# Minibinder design against an HxlR-family regulator

The target is an HxlR-family transcriptional regulator from Halobacteria.

Target sequence (possibly one domain of the protein): MSSTESRLTHGWNGTVAHPQASLISMTDLFGRKWCPVVLYRVLRDGPMGFSELKRDIDGISGKMLTESLDTLETGYGLVERSVVSDRPFRVTYEPTERGESLDPLLGEMLDWATEHMDPEVA

Starting binder sequence: MKKKKKMTKKEKEFLEKIIKEALEEGVDDLYDVFQGYYSEFGGKLSEDFWDFFEELIKKYEKK

In silico complex, binder last:
Amino acid sequence: MSSTESRLTHGWNGTVAHPQASLISMTDLFGRKWCPVVLYRVLRDGPMGFSELKRDIDGISGKMLTESLDTLETGYGLVERSVVSDRPFRVTYEPTERGESLDPLLGEMLDWATEHMDPEVA
Amino acid sequence: MKKKKKMTKKEKEFLEKIIKEALEEGVDDLYDVFQGYYSEFGGKLSEDFWDFFEELIKKYEKK
């Protein structure tokens, strides 16, 4: 029993050992208002600086952007920052390889949202 | 001043560093300096820090 359970035989067949925990983890990321938006901008337009992101994402505060970037970078490893070490400080953000792997998922989410949420406004 | 919002000593030193460099370098946006030092802070910033910093940014950006 335990040896069978410890081997992830069904992980590659679309059967996962911990589907609830996996979905909850995804909800922590995608259930936040700003994390998916920030990730999208970095994937599409990166490398981007903090001030550029704040300006491009309407309605985001600096606190919310900082927390979103921290979640994406240190929480999930989806973006990375580079310090442009000229004075004054400048920082850029760009996707990691792991972050780039989410691009198809974001595309499907956007397609679904466009189809089902508000097609007239889009 | 009914309630005391208390940043930690580490947070106060972090904020002082940001302000000092921003003034010395003449930056337009305190967030640029903040982001350069943020990874060195090594922890979660408290709500008290964010309250102080957001107020400071509003005053700084009114120019």

Every structure and binding outcome here comes from computed predictions, not measurements.

## The binder's first loop and neighboring helices

The first variant makes three binder swaps, E25D in helix 1 and V27T and D29N in the following loop, and scores about level with the start. The starting design has no reliably predicted position on the target. In the variant, N29 hydrogen-bonds to target S51, while D25 and T27 only graze target residues D86 to R90. The start remains the current lead.

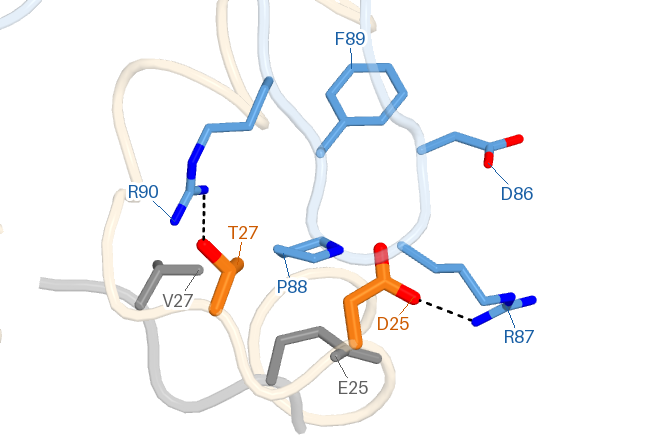
E25D and V27T beside target D86 to R90, with old side chains in gray, new ones in orange and target residues in blue. Dashes in these pictures mark polar contacts in a single prediction; some don't hold up in repeat predictions, and the text doesn't count them.

Swapping Y31E, F34L and S39N into helix 2 gives a variant that scores below the start. It removes two aromatic rings and adds a negative charge, but neither design docks convincingly, so contacts cannot explain the drop.

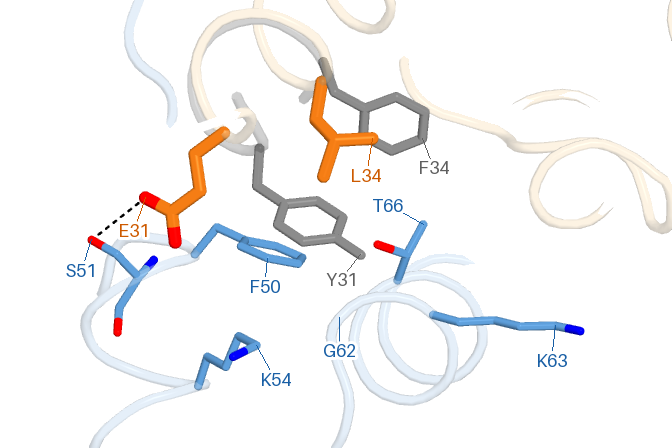
Y31E and F34L near target F50, S51, K54, G62, K63 and T66.

With E25K in helix 1 and W50Y in helix 3, the design is more likely to bind, by the model, and becomes the current lead. It now has a defined placement: K25 forms a salt bridge with target D86 and rests against target F89, while Y50 lies on target G62, K63 and T66. Reversing the charge near an aspartate plausibly helps, though the two swaps cannot be judged separately.

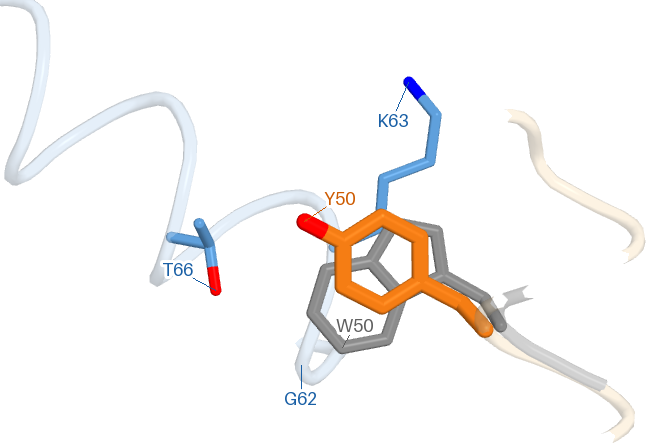
W50Y at target G62, K63 and T66, with the old binder laid onto the new pose.

The helix 2 pair Y31F and Q35M scores above the current lead, and both swaps are carried forward. Either ring at binder position 31 meets target F50. Q35 hydrogen-bonds to target T66, Y93 and R81, whereas M35 packs against target F50 and T66, suggesting that nonpolar contact can replace polar bonds here. Elsewhere, binder E54 gains a salt bridge with target K54 and a hydrogen bond to the backbone of target G62, while binder K25 loses its bridge to target D86.

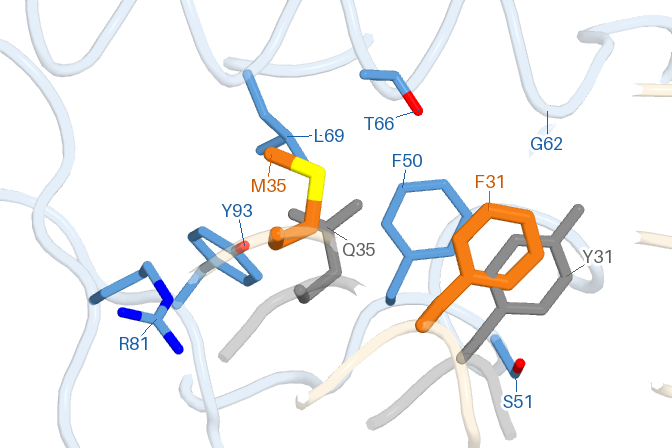
Q35M and Y31F among target F50, T66, L69, R81 and Y93.

## The target's F89 loop and K63 helix

A variant with G26E in the first loop, G36M in helix 2 and E61Q near the C-terminus scores far below the current lead. It has no dependable placement. In the lead, G26 makes a backbone-to-backbone hydrogen bond with target F89, G36 just brushes target R81, and E61 has no lasting contact. Glycine may permit a loop shape that glutamate disfavors.

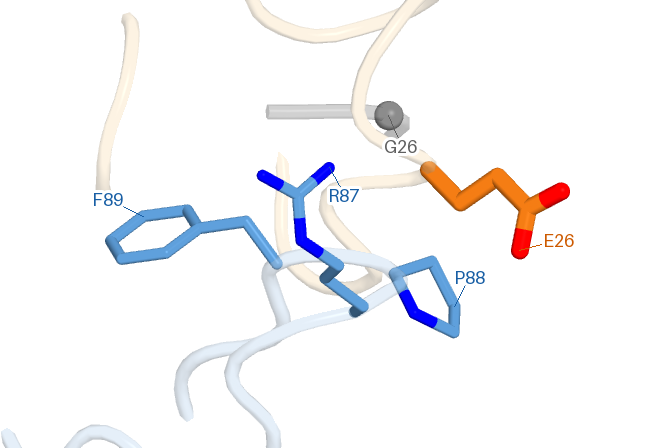
G26E by target R87, P88 and F89, with the variant overlaid on the earlier pose.

The loop swaps V27L and K44Y, together with Y50I in helix 3, are expected to make a far weaker binder. The model can no longer settle on a binding position. In the lead, V27 lightly touches target P88 and F89, and K44 skims target E67. Y50 covers target G62, K63 and T66, so losing its flat ring is one plausible cause.

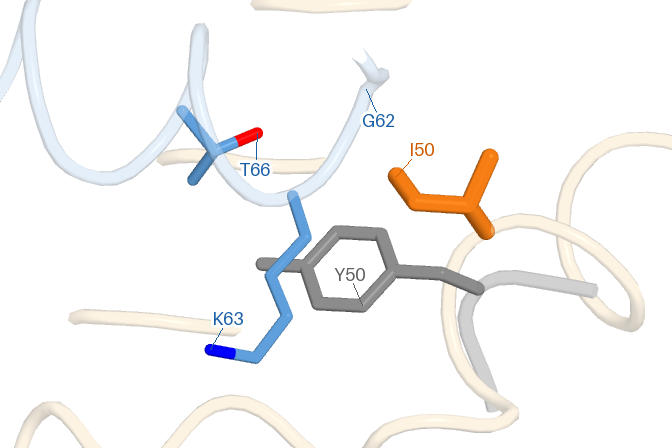
Y50I at target G62, K63 and T66, superimposed on the earlier pose.

Combining K25M in helix 1 with E47F and E54Q in helix 3 leaves the design far less likely to bind, by the model. No clear docking remains. Three charged side chains go at once: K25 from against target F89, E47 from against target K63, and E54 from its salt bridge with target K54. Their separate effects are unresolved.

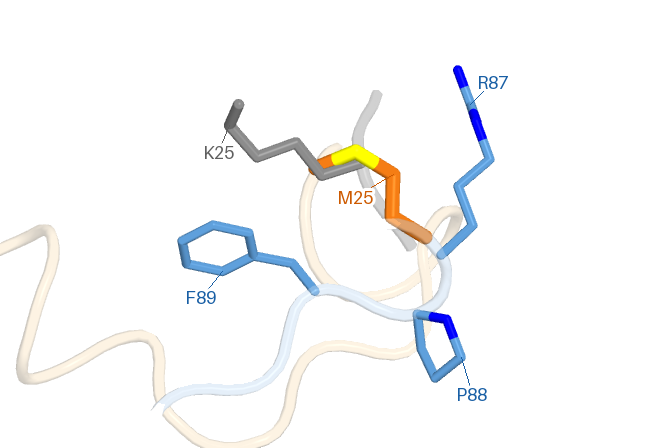
K25M beside target R87, P88 and F89, overlaid on the earlier pose.

G26E and G36M, this time without E61Q, again score far below the current lead. The placement is lost as before, so the C-terminal swap is not needed for the damage. G26 has the more specific contact, its backbone bond to target F89, but this pair cannot separate it from position 36.

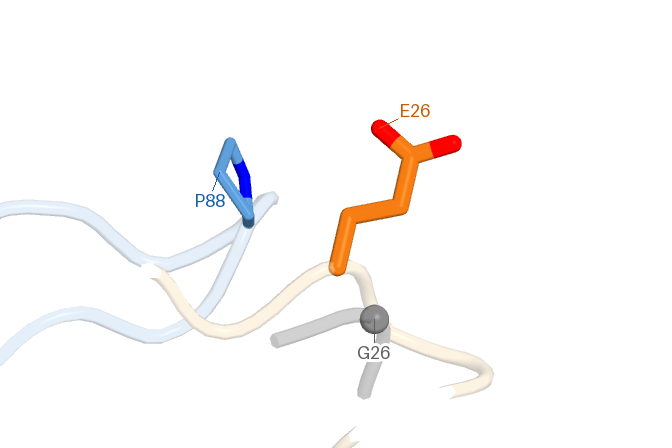
G26E near target P88, with the variant set onto the earlier pose.

The variant carrying K25W, V27Y and E61L is expected to be a weaker binder than the current lead. Despite its size, W25 only skims target D86 to F89, where K25 sits against F89. Y27 touches target P88 and F89 as lightly as valine does, and L61 makes no stable contact. Binder D28 also loses its salt bridge with target R90, perhaps because the bulky rings shift the loop.

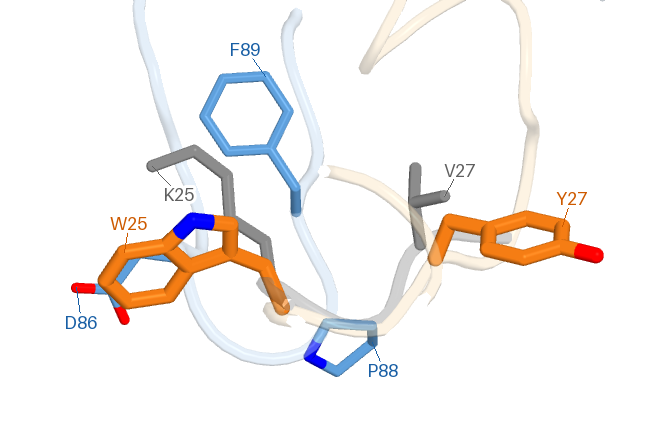
K25W and V27Y next to target D86, P88 and F89.

One swap in each helix, K25R, F34L and E54V, puts the score far below the current lead's. The binder's position becomes uncertain. Arginine keeps the charge beside target F89, leucine removes the ring lying on target T66, and valine cannot form a salt bridge with target K54. F34L has now appeared in two lower-scoring variants, though never alone.

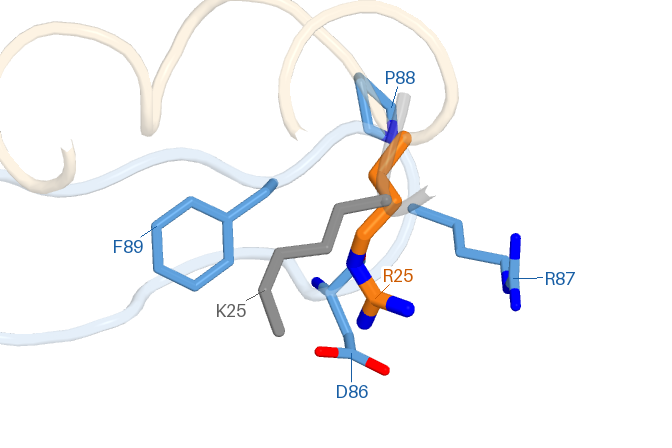
K25R by target D86, R87, P88 and F89, superimposed on the earlier pose.

With E24D in helix 1, E47Q in helix 3 and E61A in the tail, the design is about as likely to bind as the current lead, by the model, and is not adopted. Either acid at position 24 just reaches target R87. Q47 meets target K63 more lightly than E47 does, and position 61 still lacks a steady partner. None of these three glutamates appears essential.

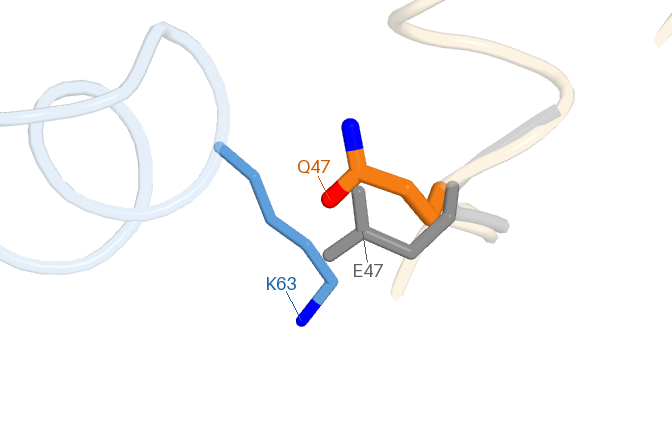
E47Q beside target K63.

A far weaker binder is expected from D28A in the first loop, F34Y in helix 2 and E54T in helix 3. No trustworthy complex emerges. In the lead, D28 lies against target P88 and pairs with target R90, and E54 pairs with target K54, so both salt bridges lose their acid. Tyrosine also adds a hydroxyl to the ring against target T66. Any of these could contribute.

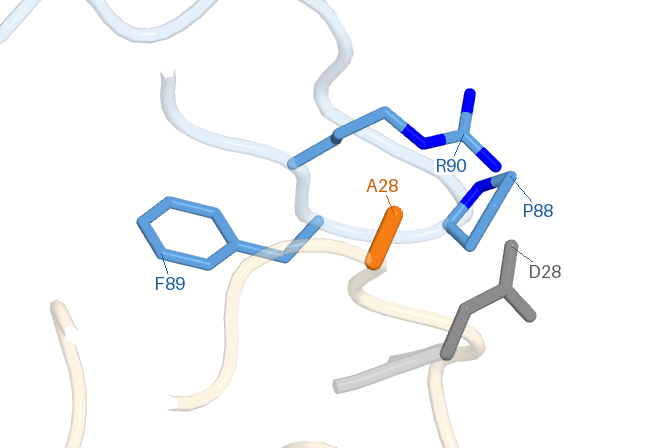
D28A at target P88, F89 and R90, overlaid on the earlier pose.

## Binder helices 2 and 3 and their adjoining loops

F31Y and G36A, both in helix 2, score far below the current lead. The variant cannot be placed with confidence, although it adds only a hydroxyl near target F50 and a methyl near target R81. Y31 sits against target F50 in an earlier lead, which casts some suspicion on alanine or on the combination, but the contacts do not explain so large a fall.

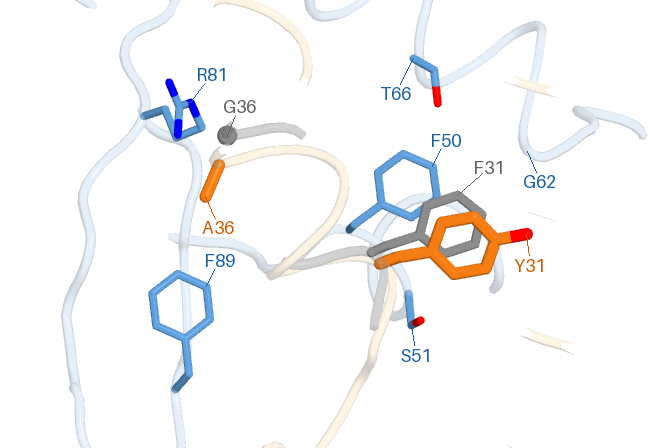
F31Y and G36A with target F50, S51, G62, T66, R81 and F89.

When G36M is joined by the helix 3 swaps E47D and I57T, the variant scores above the current lead and replaces it. Where glycine hardly reaches target R81, M36 packs against target F89. The shorter D47 turns simple contact with target K63 into a salt bridge, and position 57 has no consistent contact before or after. Binder V27 also settles onto target F89. Better cover of that ring and the new charge pair may both help. Since M36 is accommodated here, G26E becomes the likelier cause of the two earlier G26E/G36M drops.

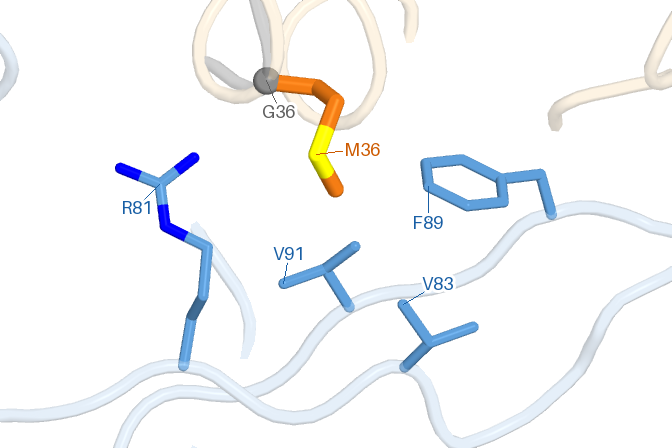
G36M among target R81, V83, F89 and V91.

By the model, V33P in helix 2 and K44V in the second loop make binding far less likely. The predicted placement dissolves. In the lead, V33 presses on target F89, while K44 only brushes target E67. Proline lacks a backbone NH and could distort the helix, though an effect of K44V cannot be excluded.

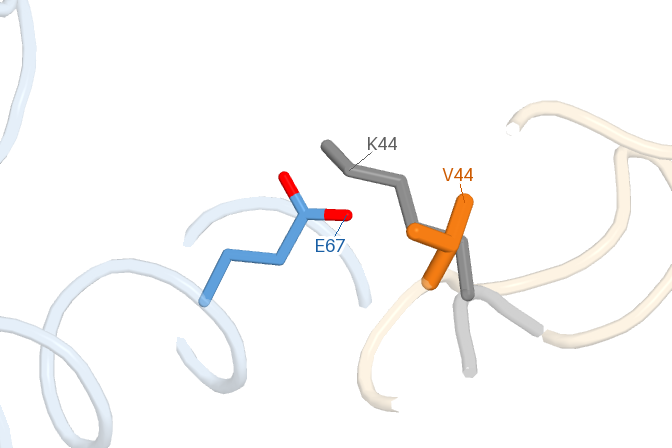
K44V near target E67, with the variant laid onto the earlier pose.

M35Y in helix 2 with D47W in helix 3 scores far below the current lead. Y35 keeps methionine's contacts with target T66, L69 and R81, reaches target D70 and Y93, and hydrogen-bonds to the backbone of target L69 and D70, but it leaves target F50. W47 lies on target S61, K63 and M64 in place of the salt bridge to K63, and binder D28 loses its bridge to target R90. The added contacts apparently do not make up for those lost.

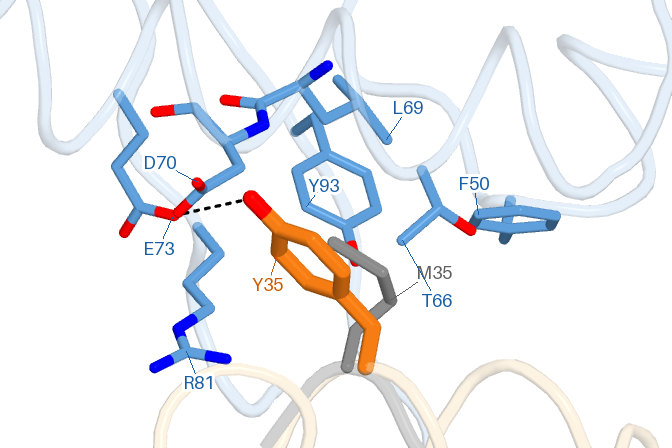
M35Y surrounded by target F50, T66, L69, D70, R81 and Y93.

The combination of F31Y, Y50W and E54A is expected to be a stronger binder and becomes the current lead. Y31 keeps target F50 and adds target G62, while W50 holds target K63 and T66 but gives up G62. A54 has no stable contact, dropping the salt bridge to target K54 and the hydrogen bonds to the backbone of target G62 and K63. Those bonds are evidently dispensable in this setting, so the earlier drops involving E54 may stem from the accompanying swaps. No single swap can be credited with the gain.

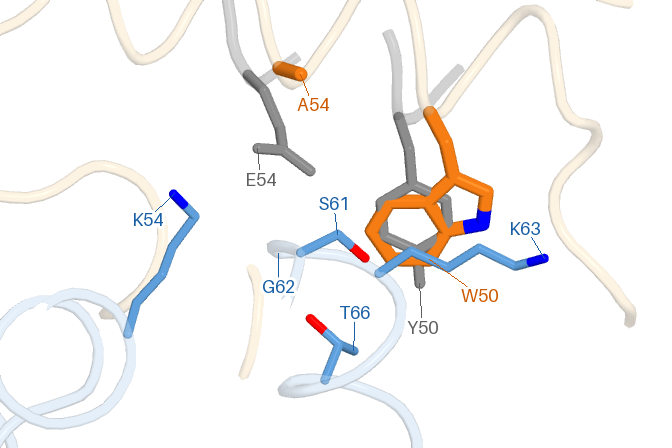
Y50W and E54A by target K54, S61, G62, K63 and T66.

V27L in the first loop and M36E in helix 2 yield a variant far less likely to bind, by the model. L27 loses valine's contact with target F89, while E36 stays against that ring and gains a salt bridge with target R81. The backbone bond to target F89 moves from binder G26 to K25, and binder E24 gains a backbone hydrogen bond with target R87. This slipped loop, or a charge beside the ring, may outweigh the new bonds.

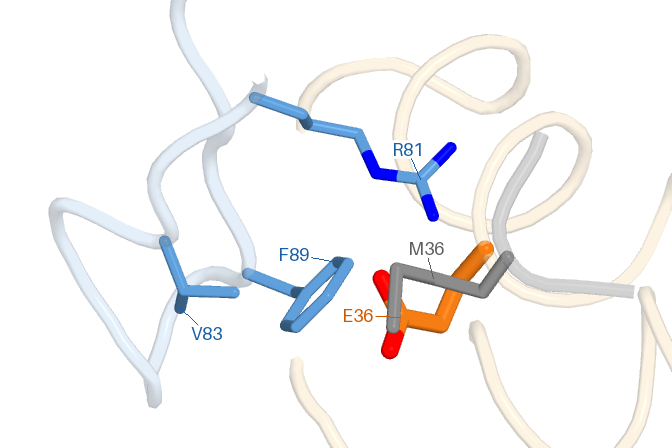
M36E next to target R81, V83 and F89.

With G26E and V27S in the first loop and F34L in helix 2, the score falls far below the current lead's. The binder again lacks a reliable placement. The swaps replace the glycine bonded to target F89, the valine against the same residue and the ring on target T66. The result fits the earlier G26E and F34L variants without isolating either swap.

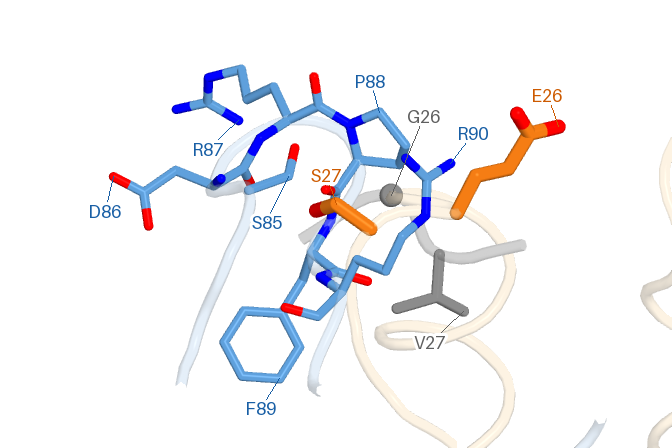
V27S and G26E along target S85 to R90, superimposed on the earlier pose.

## The whole interface

The best design is the lead produced by F31Y, Y50W and E54A. It scores far above the start and has a confidently predicted interface. Its net swaps are E25K, Q35M, G36M, E47D, E54A and I57T, since positions 31 and 50 return to their starting residues.

Final binder sequence: MKKKKKMTKKEKEFLEKIIKEALEKGVDDLYDVFMMYYSEFGGKLSDDFWDFFAELTKKYEKK

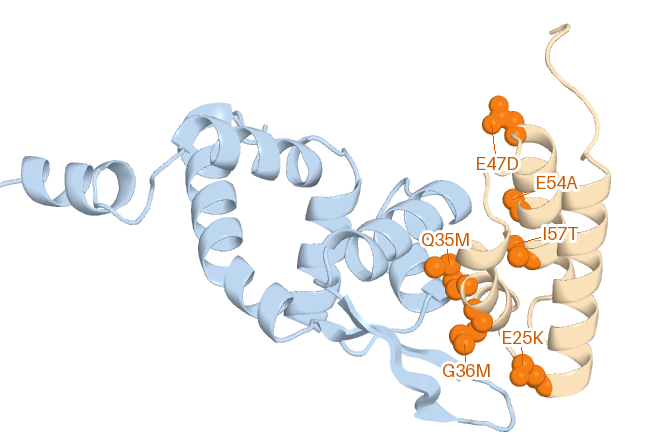
The final complex, with the target in pale blue, the binder in pale orange and side chains that differ from the start as orange spheres.

Because every variant changes several residues, preferences at single positions are inferences. The predictions favor a binder that surrounds target F89 with aliphatic side chains, namely V27, V33, M36 and the long stem of K25, and keeps G26 for the backbone hydrogen bond. Short acids supply the nearby polar contacts: D28 pairs with target R90, D29 hydrogen-bonds to target S51, and D32, which is never varied, bonds to the backbone of target V91.

Against the target's helices, the predictions favor an aromatic ring at binder position 31 on target F50 and a flexible, nonpolar M35 spanning target F50 and T66. Binder F34, the unvaried Y38 and a tryptophan or tyrosine at position 50 gather around target T66, and D47 pairs with target K63. Binder positions 54, 57 and 61 need no target contact.

The predictions argue against glutamate at binder positions 26 or 36, larger residues at 27, proline at 33, aromatic rings at 25, 35 or 47, and replacing D28 or F34. K44 also merits caution despite its slight contact, as both variants that change it score far lower. Above all, they favor preserving the first loop's fit against target P88, F89 and R90 over adding contacts that disturb it.